Q: The target is antibiotic biosynthesis monooxygenase from Alphaproteobacteria: MGLHQDARYVVIFKSRIKPEVPGYYELADDLEQLAMDEFRCVARENFRNPNREGVSLSYWQSLDDIKAWKEAAKHRMAHKIGSERWYEDYALEICEIHRSYQMGDHDLG

The starting nanobody, numbered sequentially along its chain, is: EVQLVESGGGLVQAGGSLRLSCVASGITSISNNMAWYRQPPGNERDWVATILRGVLLYADSVKGRFTVSRDNAKNTLYLQMNSLEPEDTATYYCWDFWRDIWGQGTLVTVSS

A: Every structure and binding effect discussed here is computed rather than measured.

Q: Are the nanobody mutations L52F, R53L and W98K together a good idea for binding?

A: A bad idea; predicted binding drops. Originally, Leu52 in CDR2 rests against target Gly23, Leu27 and Trp86, while neighbouring Arg53 forms a salt bridge with target Asp30. In CDR3, Trp98 meets target Leu31 and Leu34. The variant has no reliable placement, so no single mutation can be blamed.

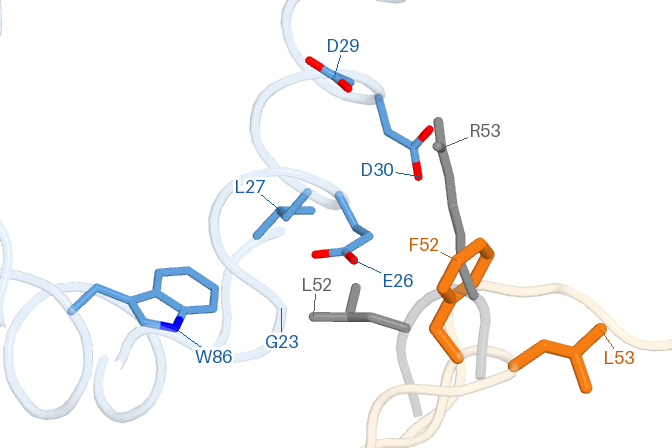
L52F and R53L are overlaid on the earlier pose near target Leu27 and Asp30, with old side chains gray, new ones orange and target residues blue. Here and below, any dashes link polar atoms that lie close in one sampled model; the text counts only contacts that most of the models share.

Q: Which binds more strongly, the starting design or a variant with L52D, L57Y and D100S?

A: The starting design, by prediction. Its Leu57 in CDR2 touches target Pro22 and Ile81, and its Asp100 in CDR3 hydrogen-bonds to target His75. The new Asp52 might be repelled by target Glu26 and Asp30, but the variant's pose is uncertain.

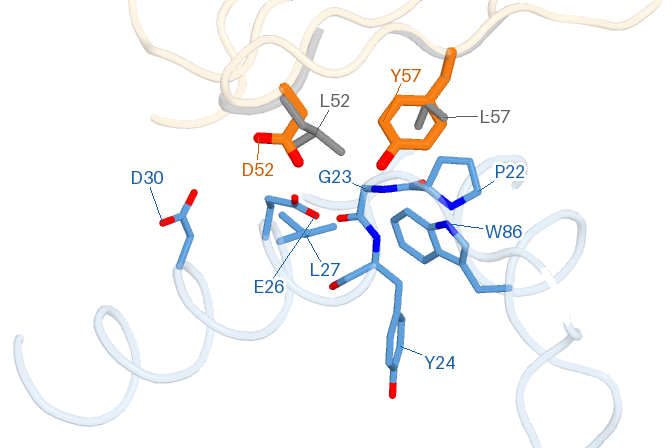
L52D and L57Y are overlaid on the earlier pose near target Pro22, Glu26 and Asp30.

Q: Does N33L favour or disfavour complex formation?

A: It is predicted to favour it greatly, and becomes the current lead. Asn33 in CDR1 hydrogen-bonds to target Asp30, whereas leucine only grazes target Leu27, Asp30 and Ile81. The pose shifts: binder Tyr37 reaches target Lys80, and binder Trp47 moves from target Arg85 to Gly82. The gain may come from this resettling, since leucine itself touches so little.

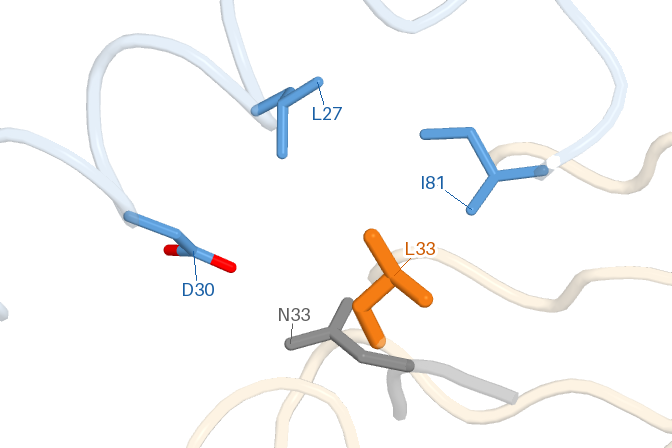
N33L is shown with target Leu27, Asp30 and Ile81.

Q: With W95Y added, does the nanobody hold on as well?

A: No, its modelled hold is far weaker. Trp95 in CDR3 lies against target Arg76 and His79, while tyrosine keeps only His79. The smaller ring probably cannot span both.

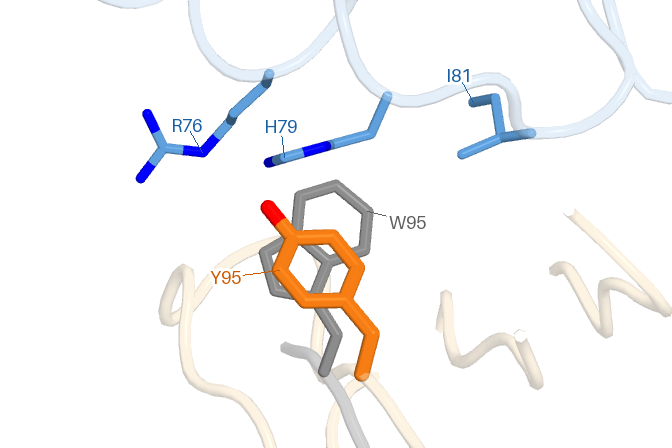
W95Y is shown with target Arg76, His79 and Ile81.

Q: Is L52Y a good idea or a bad one?

A: Bad; computed binding falls. Tyrosine keeps leucine's contacts with target Gly23, Glu26 and Leu27, adding hydrogen bonds to the backbone there and to target Asp30. However, binder Trp98 loses target Gln33 and Asp37, so accommodating the ring may cost packing elsewhere.

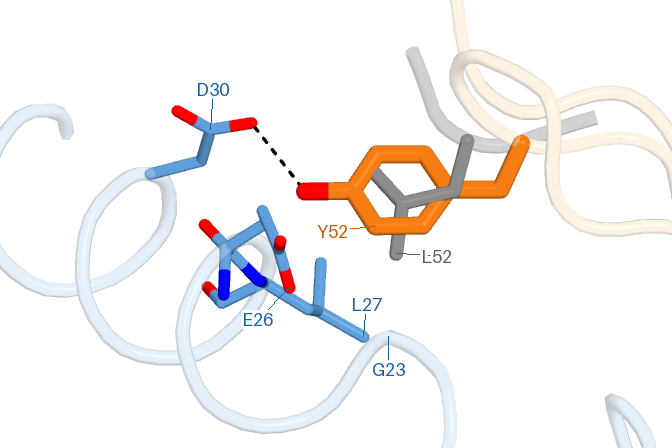
L52Y is shown with target Gly23, Glu26, Leu27 and Asp30.

Q: How does a variant with T50A, L52N and W98M rank against the current lead?

A: It is predicted to bind more strongly, and all three mutations carry forward. Ala50 in CDR2 gives up threonine's hydrogen bond to the backbone of target Ile81. Binder Asn52 packs less than leucine but hydrogen-bonds to target Asp30. Binder Met98 keeps target Gln33 and Leu34 while losing Asp37 and Glu38. This comparison cannot say which mutation helps.

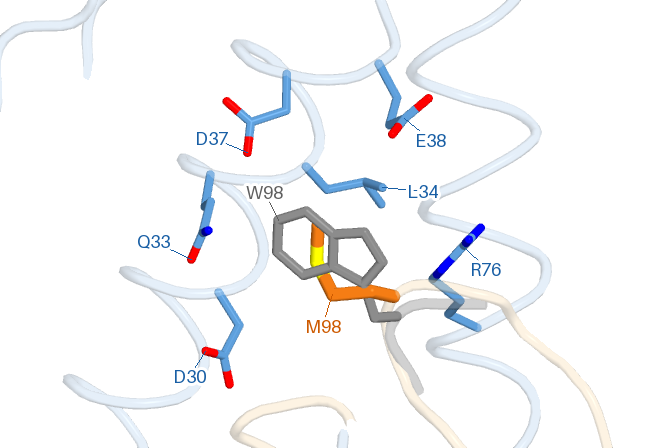
W98M is shown with target Gln33, Leu34, Asp37 and Glu38.

Q: Is complex formation favoured by A35Y, L57E and R99L?

A: It is strongly disfavoured in the prediction. In the current lead, Ala35 in CDR1 skims target Ile81, Arg99 in CDR3 skims target Arg76, and binder Leu57 covers target Pro22 and Gly23. Tyrosine might crowd the interface, or glutamate might suit that nonpolar patch poorly, but there is no dependable pose to check.

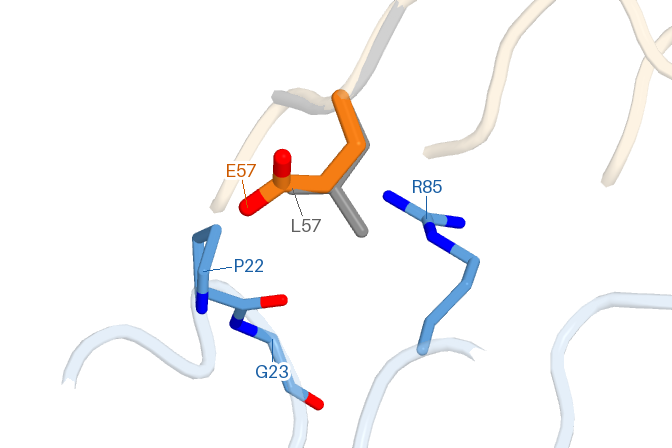
L57E is overlaid on the earlier pose near target Pro22, Gly23 and Arg85.

Q: Does a variant with L33F, N52Y and M98L hold on as well as before?

A: No, it is expected to hold far less well. Bulky rings replace binder Leu33 and Asn52, both near target Asp30, and a branched chain replaces the methionine against target Gln33 and Leu34. Crowding is plausible, although the new contacts are unresolved.

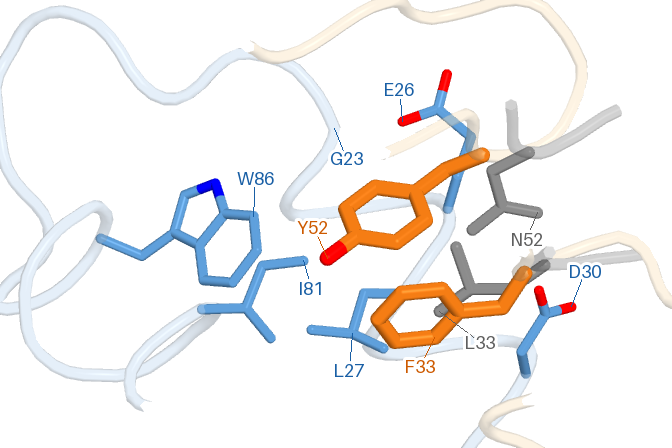
N52Y and L33F are shown with target Glu26, Leu27, Asp30 and Ile81.

Q: Is R99Y good or bad for binding?

A: Neither, really. Predicted binding holds steady, and the current lead stays. Arginine and tyrosine both merely brush target Arg76, which suggests this position contributes little.

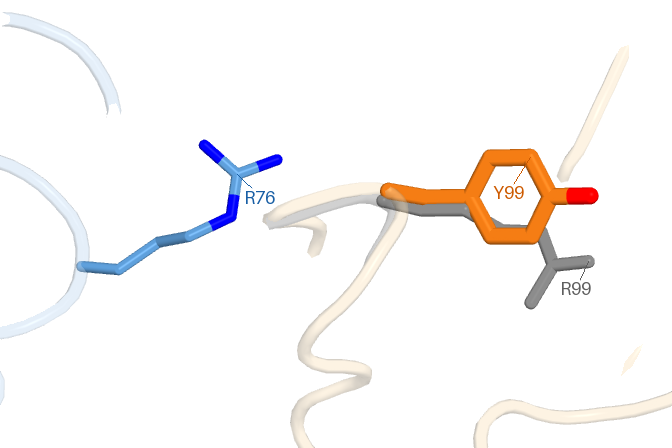
R99Y is shown with target Arg76.

Q: Which is stronger, the current lead or a variant with L33V, L57F and F97H?

A: The current lead, by a wide computed margin. Its Phe97 in CDR3 nestles among target Leu27, Asp30, Leu31, Leu34 and Arg76, a leucine-rich site that probably suits polar histidine less. But the replaced leucines also lie near target Leu27 and Pro22, and without a trustworthy pose the cause remains open.

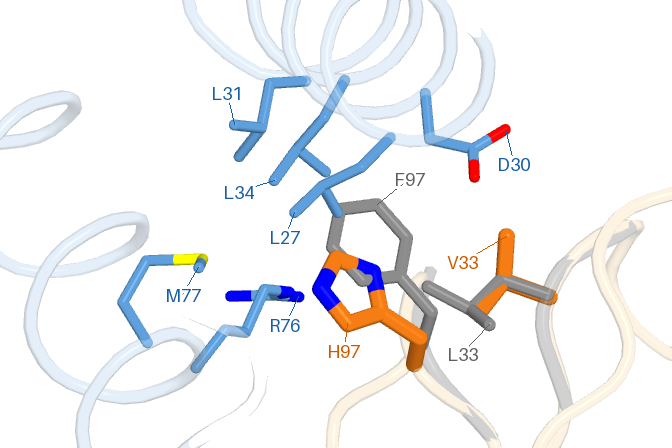
F97H and L33V are overlaid on the earlier pose near target Leu27, Leu31 and Leu34.

Q: Does L33W favour or disfavour the complex?

A: It heavily disfavours the modelled complex. Binder Leu33 only lightly touches target Leu27 and Asp30, yet with tryptophan no clear binding arrangement emerges. Light contact may not mean there is room for a large ring.

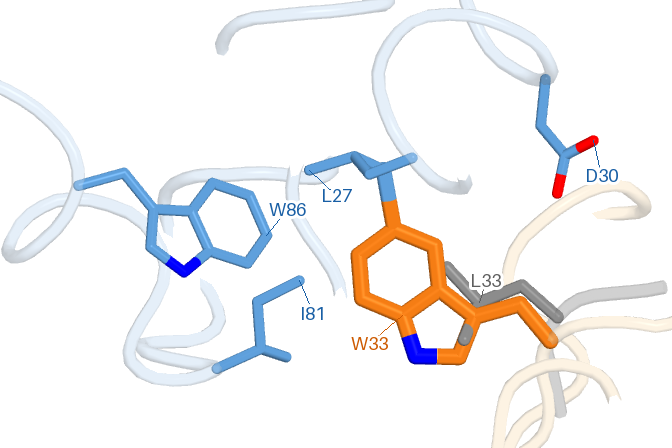
L33W is shown with target Leu27, Asp30, Ile81 and Trp86.

Q: Does the nanobody keep its hold with L33A, R99K and D100P?

A: No, its predicted hold is much weaker. Binder Leu33 and Arg99 make only glancing contacts, but Asp100 hydrogen-bonds to target His75 and His79 and forms a salt bridge with target Arg76. Proline cannot supply those interactions and may distort CDR3. The variant cannot be placed reliably, however, and the other mutations may contribute.

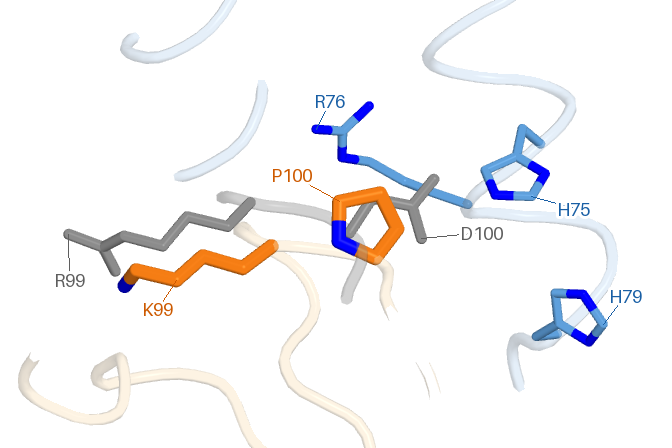
D100P and R99K are shown with target His75, Arg76 and His79.

Q: What about M98W, good idea or bad?

A: Good; predicted affinity rises, making this the current lead. The restored tryptophan keeps methionine's contacts with target Gln33 and Leu34 and the backbone hydrogen bond to target Arg76. Its broader surface also reaches target Asp37 and Glu38, and binder Arg53 gains a salt bridge with target Asp29. The earlier gain therefore probably comes from T50A, L52N or both.

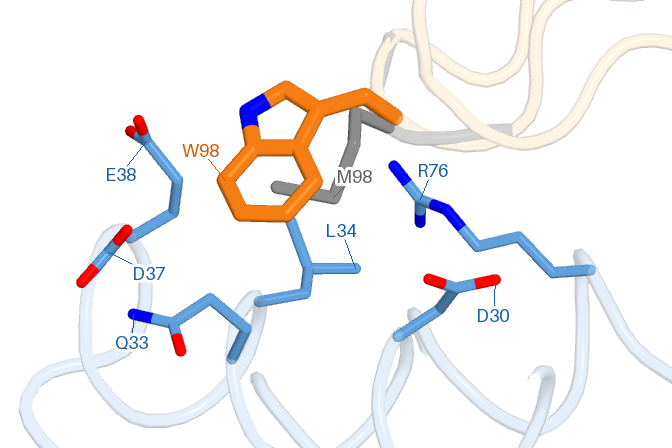
M98W is shown with target Gln33, Leu34, Asp37, Glu38 and Arg76.

Q: How does N52I rank against the current lead?

A: The current lead is predicted to bind more strongly. Isoleucine still touches target Glu26 but loses asparagine's hydrogen bond to target Asp30. Since tyrosine also makes that bond and fares poorly, the position seems to prefer a donor that is compact.

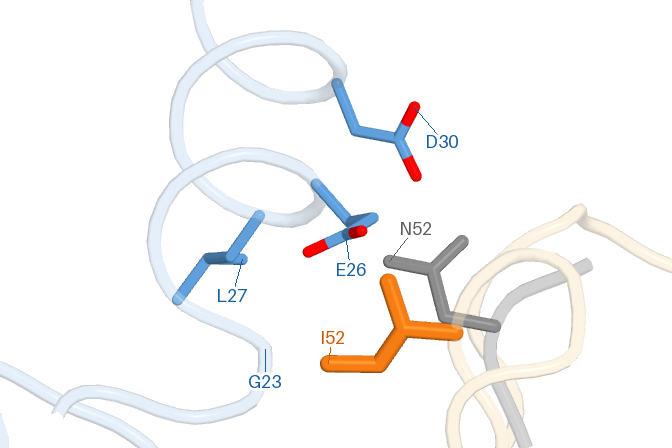
N52I is shown with target Glu26 and Asp30.

Q: Is complex formation favoured by L33F alone?

A: It is sharply disfavoured in the model. Binder Leu33 now rests against target Ile81, and phenylalanine keeps that contact while adding target Leu27. Those contacts do not explain the loss, although the tryptophan result also suggests a size limit.

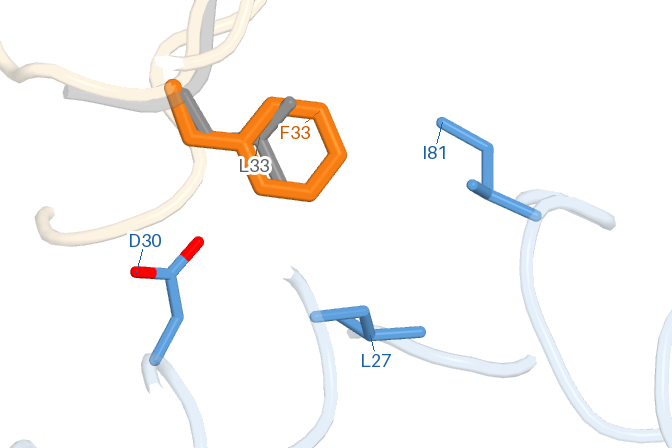
L33F is shown with target Leu27, Asp30 and Ile81.

Q: Does a variant with N32R, A50T and V55T hold on as well?

A: Yes, about as well by prediction, so the current lead stays. Arg32 in CDR1, like asparagine, hardly reaches target Asp30. Binder Thr50 adds a hydrogen bond to the backbone of target Ile81, and Thr55 in CDR2 trades packing against target Glu26 for a hydrogen bond. These bonds may only repay the cost of displacing water.

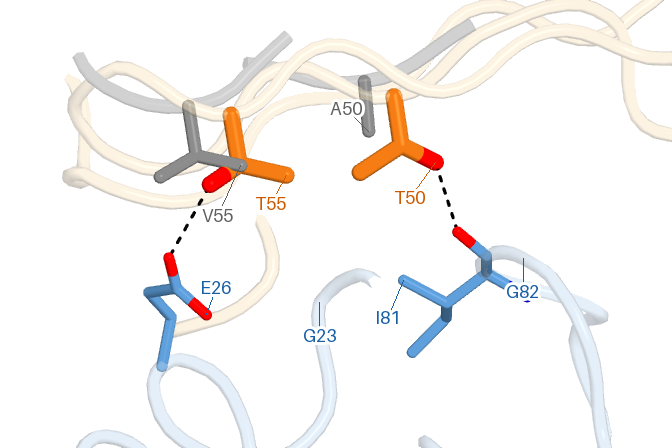
A50T and V55T are shown with target Glu26, Ile81 and Gly82.

Q: Which design is best overall?

A: The one carrying N33L, T50A and L52N, predicted to bind far better than the start, with a confidently modelled interface: EVQLVESGGGLVQAGGSLRLSCVASGITSISNLMAWYRQPPGNERDWVAAINRGVLLYADSVKGRFTVSRDNAKNTLYLQMNSLEPEDTATYYCWDFWRDIWGQGTLVTVSS

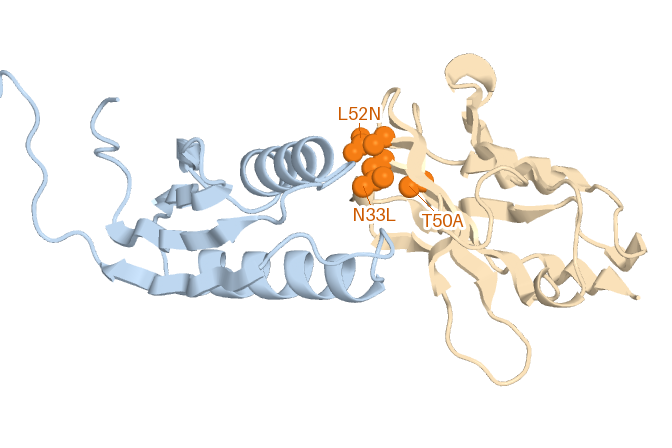
The final complex has the target in pale blue, the binder in pale orange and the N33L, T50A and L52N side chains as orange spheres.

Q: What does this target want from a binder?

A: The predictions favour an aromatic CDR3, with Trp95 against target Arg76 and His79, and binder Trp98 across target Gln33, Leu34, Asp37 and Glu38. They also support binder Phe97 among the target's helical leucines and binder Asp100 beside target His75 and His79, though neither is tested alone.

Near target Asp30, they favour leucine at binder position 33, a compact hydrogen-bond donor at 52 and probably a positive charge at 53. Binder Tyr37, Trp47 and Ala50 line the target's stretch from His79 to Gly82, and binder Leu57 covers target Pro22. They argue against aromatic rings at 33, tyrosine or isoleucine at 52, and smaller replacements for either CDR3 tryptophan.